Student: Which surface of the target does this nanobody cover? The target is a cyanobacterial phycobilisome protein, possibly just one domain of it.

Target sequence: MLQDARTIRYYQRITDTLVDYWHKGYRSDELRLYLEGYITSLRHSGAIESYLINQLEQESLRFLYDTSNFVVAQPEVETDYY

Starting binder: QVQLQESGGGLVQPGGSLRLSCAASGFTFSWKWISWVRQAPGKGLEVVSDISYGGDVAYYADSVRGRFTISRDNAKNTLYLQMNSLKPEDTAVYYCAKIRYEADDFEVLYRGPGTQVTVSS

The predicted pose of the binder on its target:
Amino acid sequence: MLQDARTIRYYQRITDTLVDYWHKGYRSDELRLYLEGYITSLRHSGAIESYLINQLEQESLRFLYDTSNFVVAQPEVETDYY
Amino acid sequence: QVQLQESGGGLVQPGGSLRLSCAASGFTFSWKWISWVRQAPGKGLEVVSDISYGGDVAYYADSVRGRFTISRDNAKNTLYLQMNSLKPEDTAVYYCAKIRYEADDFEVLYRGPGTQVTVSS
Repeated sequence: MLQDARTIRYYQRITDTLVDYWHKGYRSDELRLYLEGYITSLRHSGAIESYLINQLEQESLRFLYDTSNFVVAQPEVETDYY
Repeated sequence: QVQLQESGGGLVQPGGSLRLSCAASGFTFSWKWISWVRQAPGKGLEVVSDISYGGDVAYYADSVRGRFTISRDNAKNTLYLQMNSLKPEDTAVYYCAKIRYEADDFEVLYRGPGTQVTVSS
């Protein structure tokens, strides 16, 4: 369970982006690649301690593999989509 | 349209409790994260608490940890903040909000008009 404030903020950014990308048509392979890139960037930058990055990665993967996270309806406000 | 409406604020003595509510309409409760932020007189905005869609992850500012509890009822499109052991320094306008985090800052993307909480003897 995430409790560190910085780690929760990264988790929030990741999960919002994963849902946004899914609604744009990206699926498991692309979403996984995005997550791997994000985590790798955090490890290289040293922004937070490694054990926190490990927790972040674990919780983000759990989010990604729970398909119920991606079936929530989005508002339709544009008519040019047919 | 996204609409957020806070309620439940008021005047309370130190040590008292209040429960804030936020009614959401449109698709706001499909957001994976929603937050309470506050603004004390003469101060900037402070994130008080965040909650994930499933309620399994919650953040609390150090100043409120152990005293405030965030919750959400997705079926009713409602966000709550239970505030116990209130202190004069909790006096602020409280907003429910969708925010976007940067490295060490945040941006309010949507918020309601706010509800005033005043803690005074």

Tutor: It covers a helical face from A5 to V19, plus a patch running from F63 to P75. Binder W33 lies against the helix, and binder K98 forms a salt bridge with target D16. Numbering is sequential along each chain, not by an antibody scheme. All structures and binding effects here are computed estimates, presumably reasonable but never measured.

Student: Would you expect the mutation W31L to loosen the binder's hold?

Tutor: Yes, the predicted hold loosens. W31, in CDR1, has no stable target contact, and the leucine variant cannot be placed reliably, so contacts don't explain the loss. The starting design remains our baseline, the best so far.

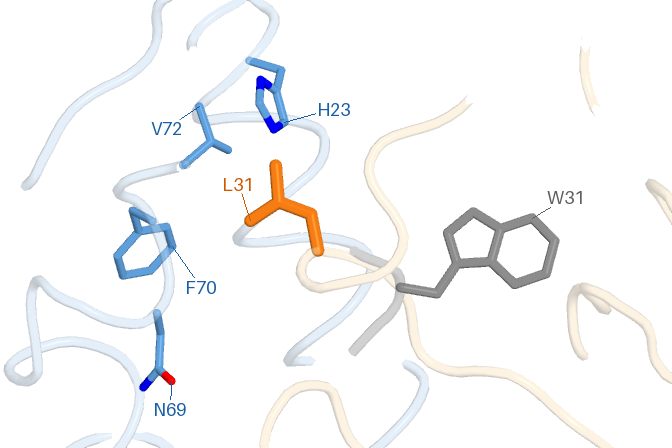
W31L near target H23, N69, F70 and V72, with the old side chain gray, the new one orange and target residues blue. Here and below, any dashes link polar atoms that lie close in one sampled model; a bond that most other predictions lack is treated as absent in the text.

Student: Hypothetically, would F27M make binding worse or better?

Tutor: Worse, by prediction. In CDR1, F27 rests against target Q74 and P75, while the methionine variant has no dependable pose. A flat ring may suit that proline better than a flexible chain does.

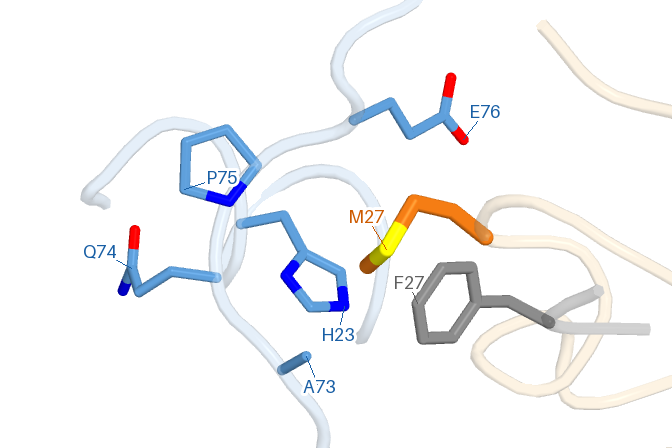
F27M beside target H23, A73, Q74 and P75.

Student: Rank K32V with D56T against the baseline: which should bind more strongly?

Tutor: The baseline is expected to. In CDR1, K32 lies against target V19, F63 and N69 and hydrogen-bonds to the N69 backbone, which valine's side chain cannot do. D56, in CDR2, only grazes target M1. The variant's placement is uncertain, and neither mutation can be blamed alone.

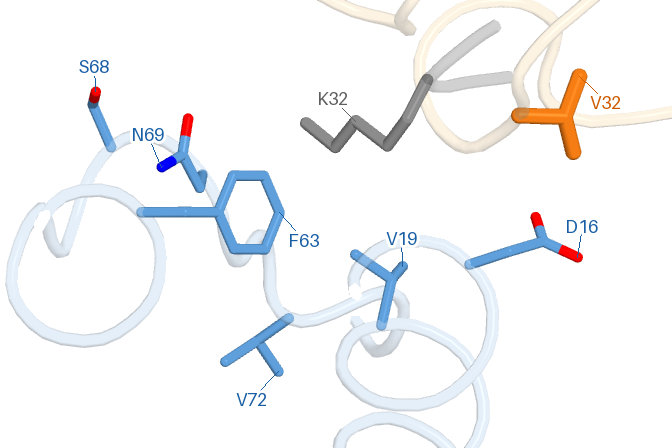
K32V near target V19, F63 and N69.

Student: Would you expect W33L to weaken the grip?

Tutor: Yes, the modelled grip is far weaker. This CDR1 tryptophan sits against target Y11 and Q12 and hydrogen-bonds to T15. Leucine lacks both the broad ring and the donor, which may be why no convincing pose emerges.

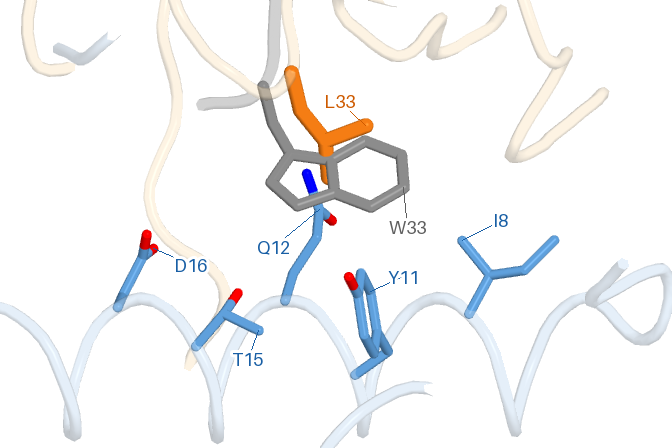
W33L facing target Y11, Q12 and T15.

Student: Would F27M together with D56G bind worse or better?

Tutor: Worse, as computed, with no trustworthy pose. The binder gives up its ring against target Q74 and P75 and the aspartate near M1. F27M already hurts alone, so this step says little about glycine.

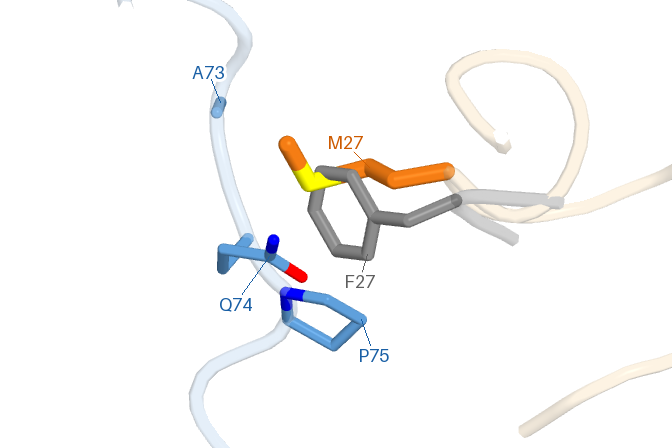
F27M overlaid on the earlier design's pose, near target A73, Q74 and P75.

Student: Which should bind more strongly, Y101Q or the baseline?

Tutor: Neither; their predictions look equivalent. In CDR3, Y101 leans on target R9 and Q12. Glutamine hydrogen-bonds to R9 and lies along R9 and R13, apparently an even trade. Tyrosine stays.

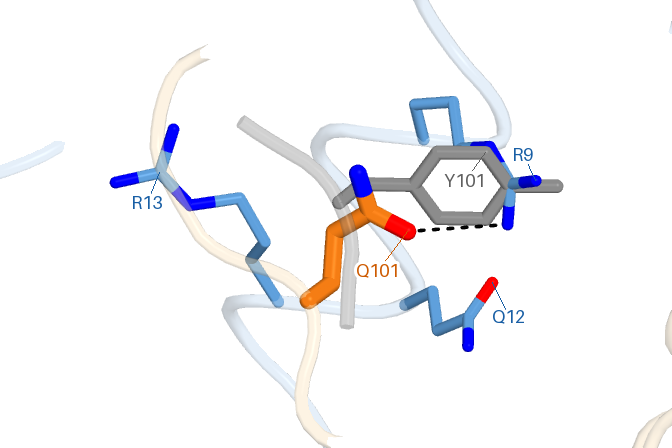
Y101Q among target R9, Q12 and R13.

Student: Would you expect I99T to loosen the hold?

Tutor: No, it is predicted to tighten it, and T99 joins the baseline. The CDR3 isoleucine makes no consistent contact, and threonine just brushes target D16. A smaller, polar residue may suit these polar surroundings, though so faint a contact explains little.

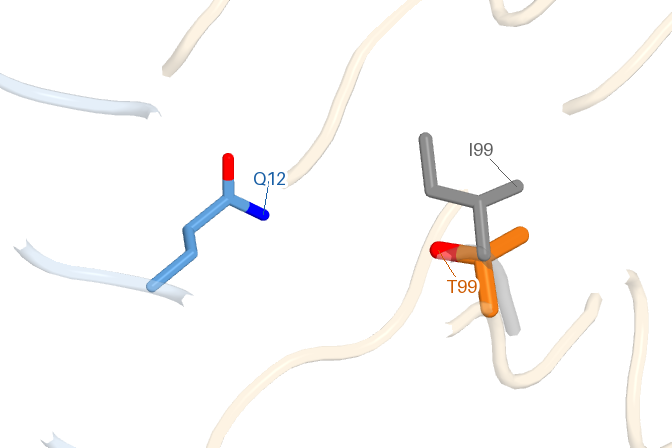
I99T near target Q12.

Student: Suppose the next step combines W31L and Y53Q. Worse or better?

Tutor: Better in the model, and both carry forward. Neither old ring holds a steady contact. Now the pose shifts: L31 nestles against target V19, F70, V71 and V72, and Q53, in CDR2, meets F63. Binder K32 trades packing against target F63 and N69 for a salt bridge with D20, while binder T28 reaches target V72 and binder W33 reaches I8. Since W31L alone hurts the starting design, its effect seems to depend on its neighbours.

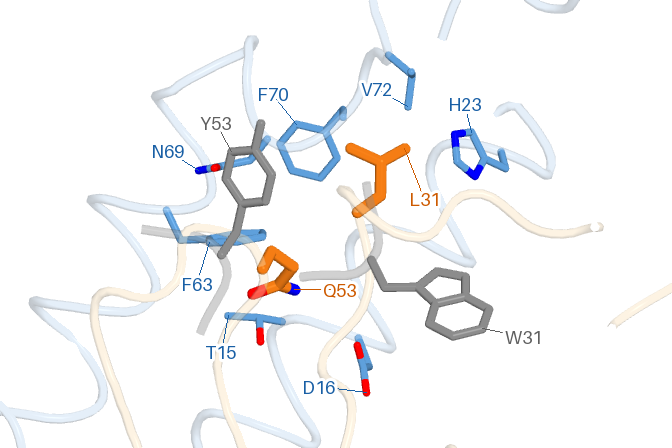
W31L and Y53Q near target T15, F63, F70 and V72.

Student: How does L31Y with Q53H rank against that baseline?

Tutor: The baseline is predicted to bind far more strongly. Y31 keeps target V19 and hydrogen-bonds to H23 and the A73 backbone, but leaves F70, V71 and V72. H53 keeps target F63, adds T15 and V19, and hydrogen-bonds to D16. Elsewhere, binder T28, K32 and V57 lose target V72, D20 and I8, respectively. The new bonds probably cannot repay the lost packing and salt bridge.

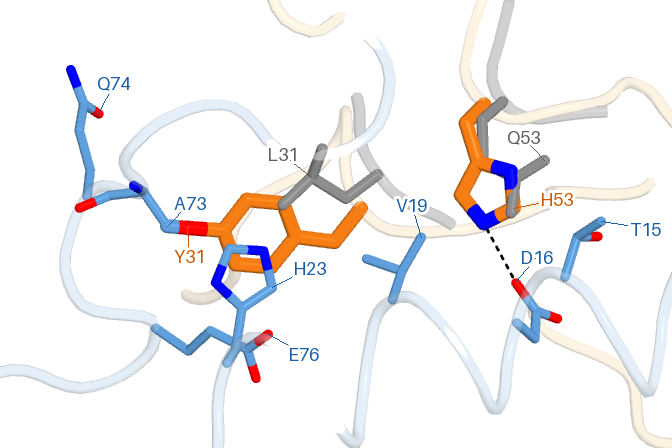
L31Y and Q53H near target D16, V19, H23 and A73.

Student: Should D56L with Y59F loosen the hold?

Tutor: Yes, the computed hold loosens. In CDR2, L56 loses the aspartate's glancing contact with target M1, while F59 covers target A5 and R9 just as tyrosine does. The missing charge or hydroxyl might matter, but the contacts offer no clear cause.

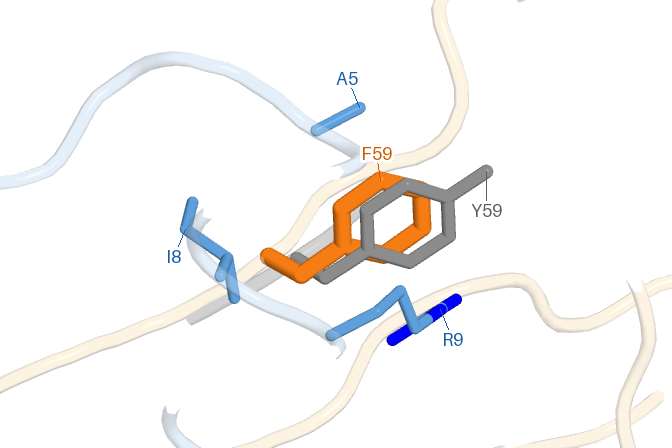
Y59F beside target A5, I8 and R9.

Student: Hypothetically, is D50Y worse or better?

Tutor: Predicted binding is worse. D50, in CDR2, forms a salt bridge with target R9 and touches Q12. Tyrosine touches I8 and Q12 but forfeits the bridge, a likely cause. Binder Y59 also loses its packing on R9, Y101 its hydrogen bond to R9, and W33 its backbone bond to target D16.

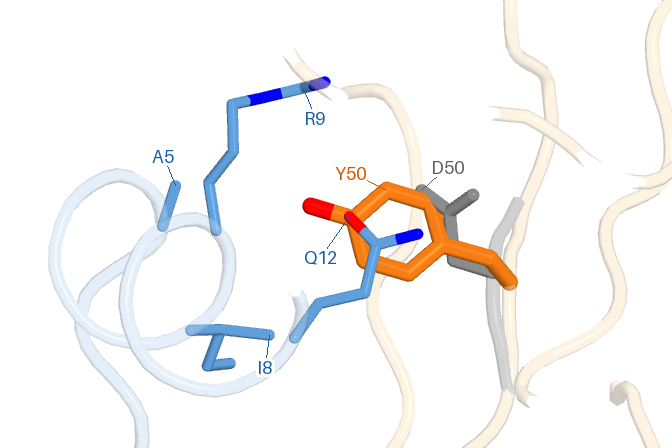
D50Y facing target I8, R9 and Q12.

Student: Rank G54K against the baseline.

Tutor: The variant appears stronger in the prediction and becomes the baseline. Glycine at this CDR2 position has no lasting contact. Lysine reaches target D66 for a salt bridge and hydrogen-bonds to S68 and N69, plausibly adding an anchor.

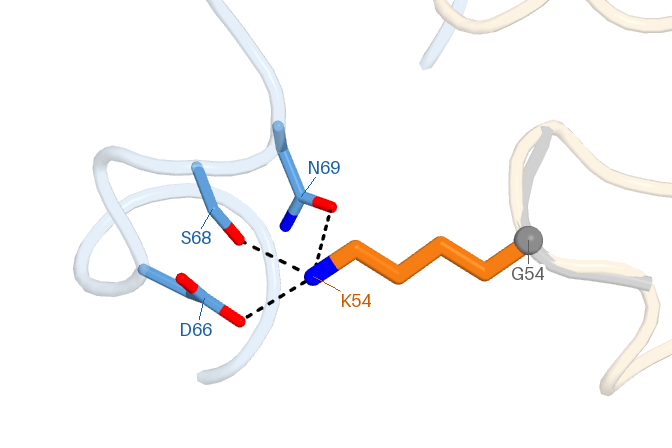
G54K near target D66, S68 and N69.

Student: Would you expect A58I with A103G to weaken the grip?

Tutor: No, the modelled grip tightens, so both stay. Position 58, in CDR2, only skims target I8 either way, and G103, in CDR3, grazes R9 where alanine has no steady contact. Binder D104 gains a salt bridge with target R6, while binder Y59 loses R9. Glycine may let the loop adjust, but this step isolates neither mutation.

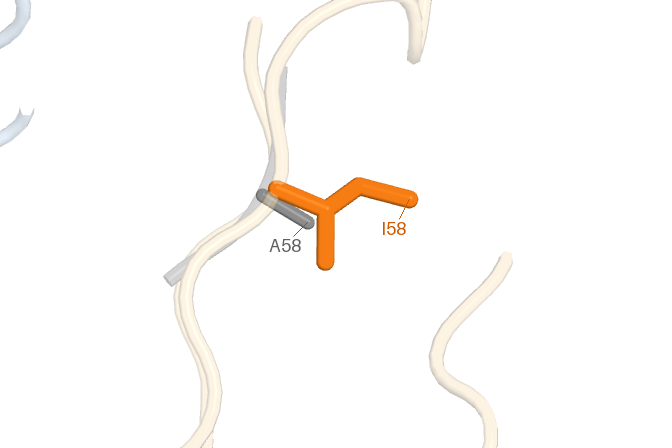
A58I, with no target residue close enough to draw.

Student: Would W33Y plus T99V make binding worse or better?

Tutor: Far worse, as predicted. Y33 keeps target Y11, Q12 and the backbone bond to D16, but loses packing against I8 and D16 and the hydrogen bond to T15. V99 bonds to target Q12 through its backbone, lacking threonine's hydroxyl. Binder L31 picks up target V19, evidently too little to compensate.

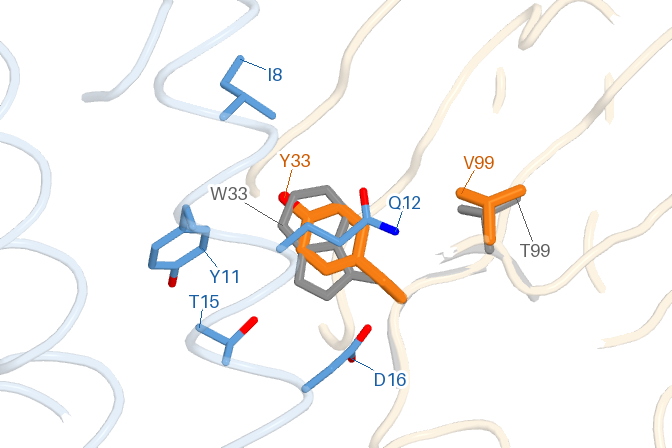
W33Y and T99V near target I8, Y11, Q12, T15 and D16.

Student: Which ranks higher, V57N with Y101E or the baseline?

Tutor: The baseline, by a wide computed margin. In CDR2, V57 covers target I8 and Y11; asparagine keeps Y11 and bonds to the L2 backbone but leaves I8. E101 retains target R9 and the backbone bond to R13 but loses Q12. Reduced packing at either position could be responsible.

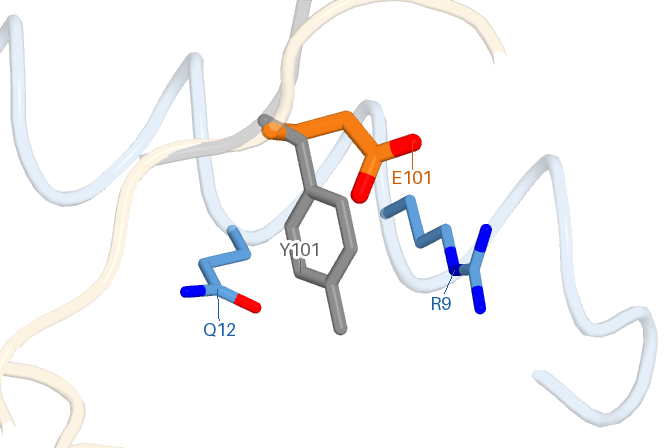
Y101E beside target R9 and Q12.

Student: Would K32H with W33H loosen the hold?

Tutor: Yes, the predicted hold loosens greatly. H32 loses the salt bridge to target D20. H33 contacts target Q12 and hydrogen-bonds to D16, but gives up I8, Y11 and T15. Binder D50 gains a bond to Q12, yet binder T99 and Y101 lose their contacts there, and Q53 loses its bond to T15. Histidine may simply lack the reach.

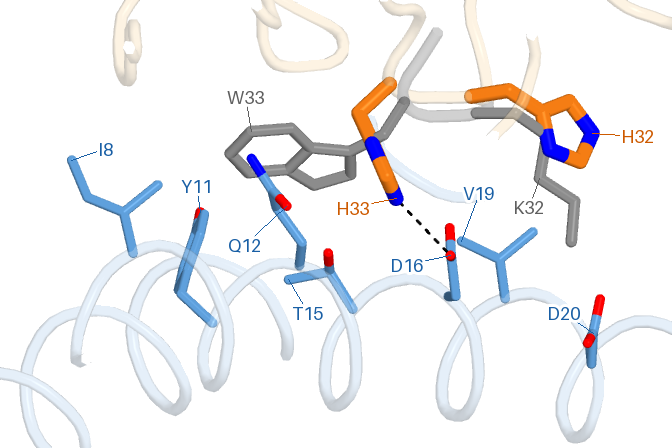
K32H and W33H near target Y11, Q12, T15, D16 and D20.

Student: Hypothetically, would D104T be worse or better?

Tutor: Neither, according to the prediction, so D104 stays. This CDR3 aspartate forms salt bridges with target R6 and R9, whereas threonine hardly reaches R9. Perhaps those bridges gain little over contact with water.

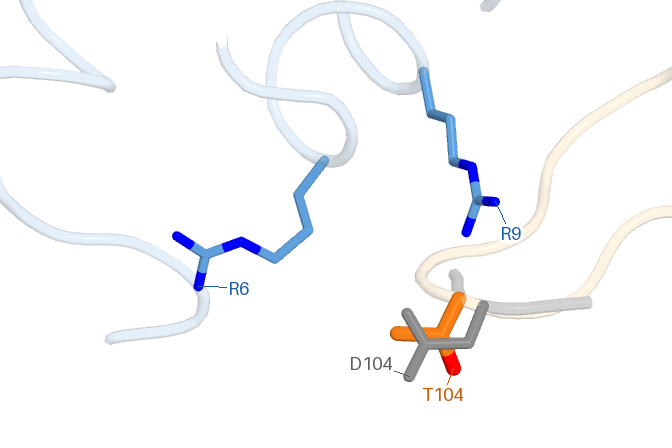
D104T beside target R6 and R9.

Student: Which design ranks highest overall?

Tutor: The one carrying W31L, Y53Q, G54K, A58I, I99T and A103G. It is predicted to bind far better than the start, with a confidently modelled interface.

Its sequence: QVQLQESGGGLVQPGGSLRLSCAASGFTFSLKWISWVRQAPGKGLEVVSDISQKGDVIYYADSVRGRFTISRDNAKNTLYLQMNSLKPEDTAVYYCAKTRYEGDDFEVLYRGPGTQVTVSS

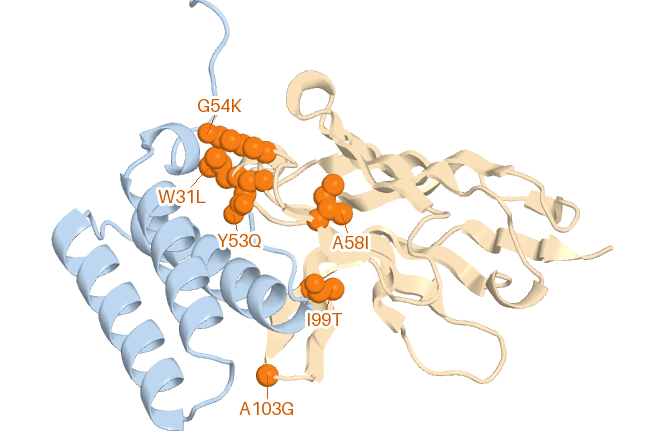
The whole final complex, target pale blue and binder pale orange, with side chains that differ from the start as orange spheres.

Student: So what does this target want from a binder?

Tutor: The predictions favor tryptophan at binder position 33, spanning target I8, Y11 and Q12 and bonding to T15. Around it they favor complementary charges: binder D50 near target R9, K54 at D66, K32 at D20 and K98 at D16, though K98 is never varied. Small, polar threonine suits position 99. On evidence from paired mutations, they also favor binder L31 against target F70 to V72, accompanied by Q53, and a nonpolar V57 against I8.

Binder positions 101 and 104 tolerate glutamine and threonine, respectively, so not every salt bridge counts. The predictions argue against shrinking binder W33, putting tyrosine at 50, replacing F27 with methionine in the starting pose, or trading nonpolar packing for extra hydrogen bonds.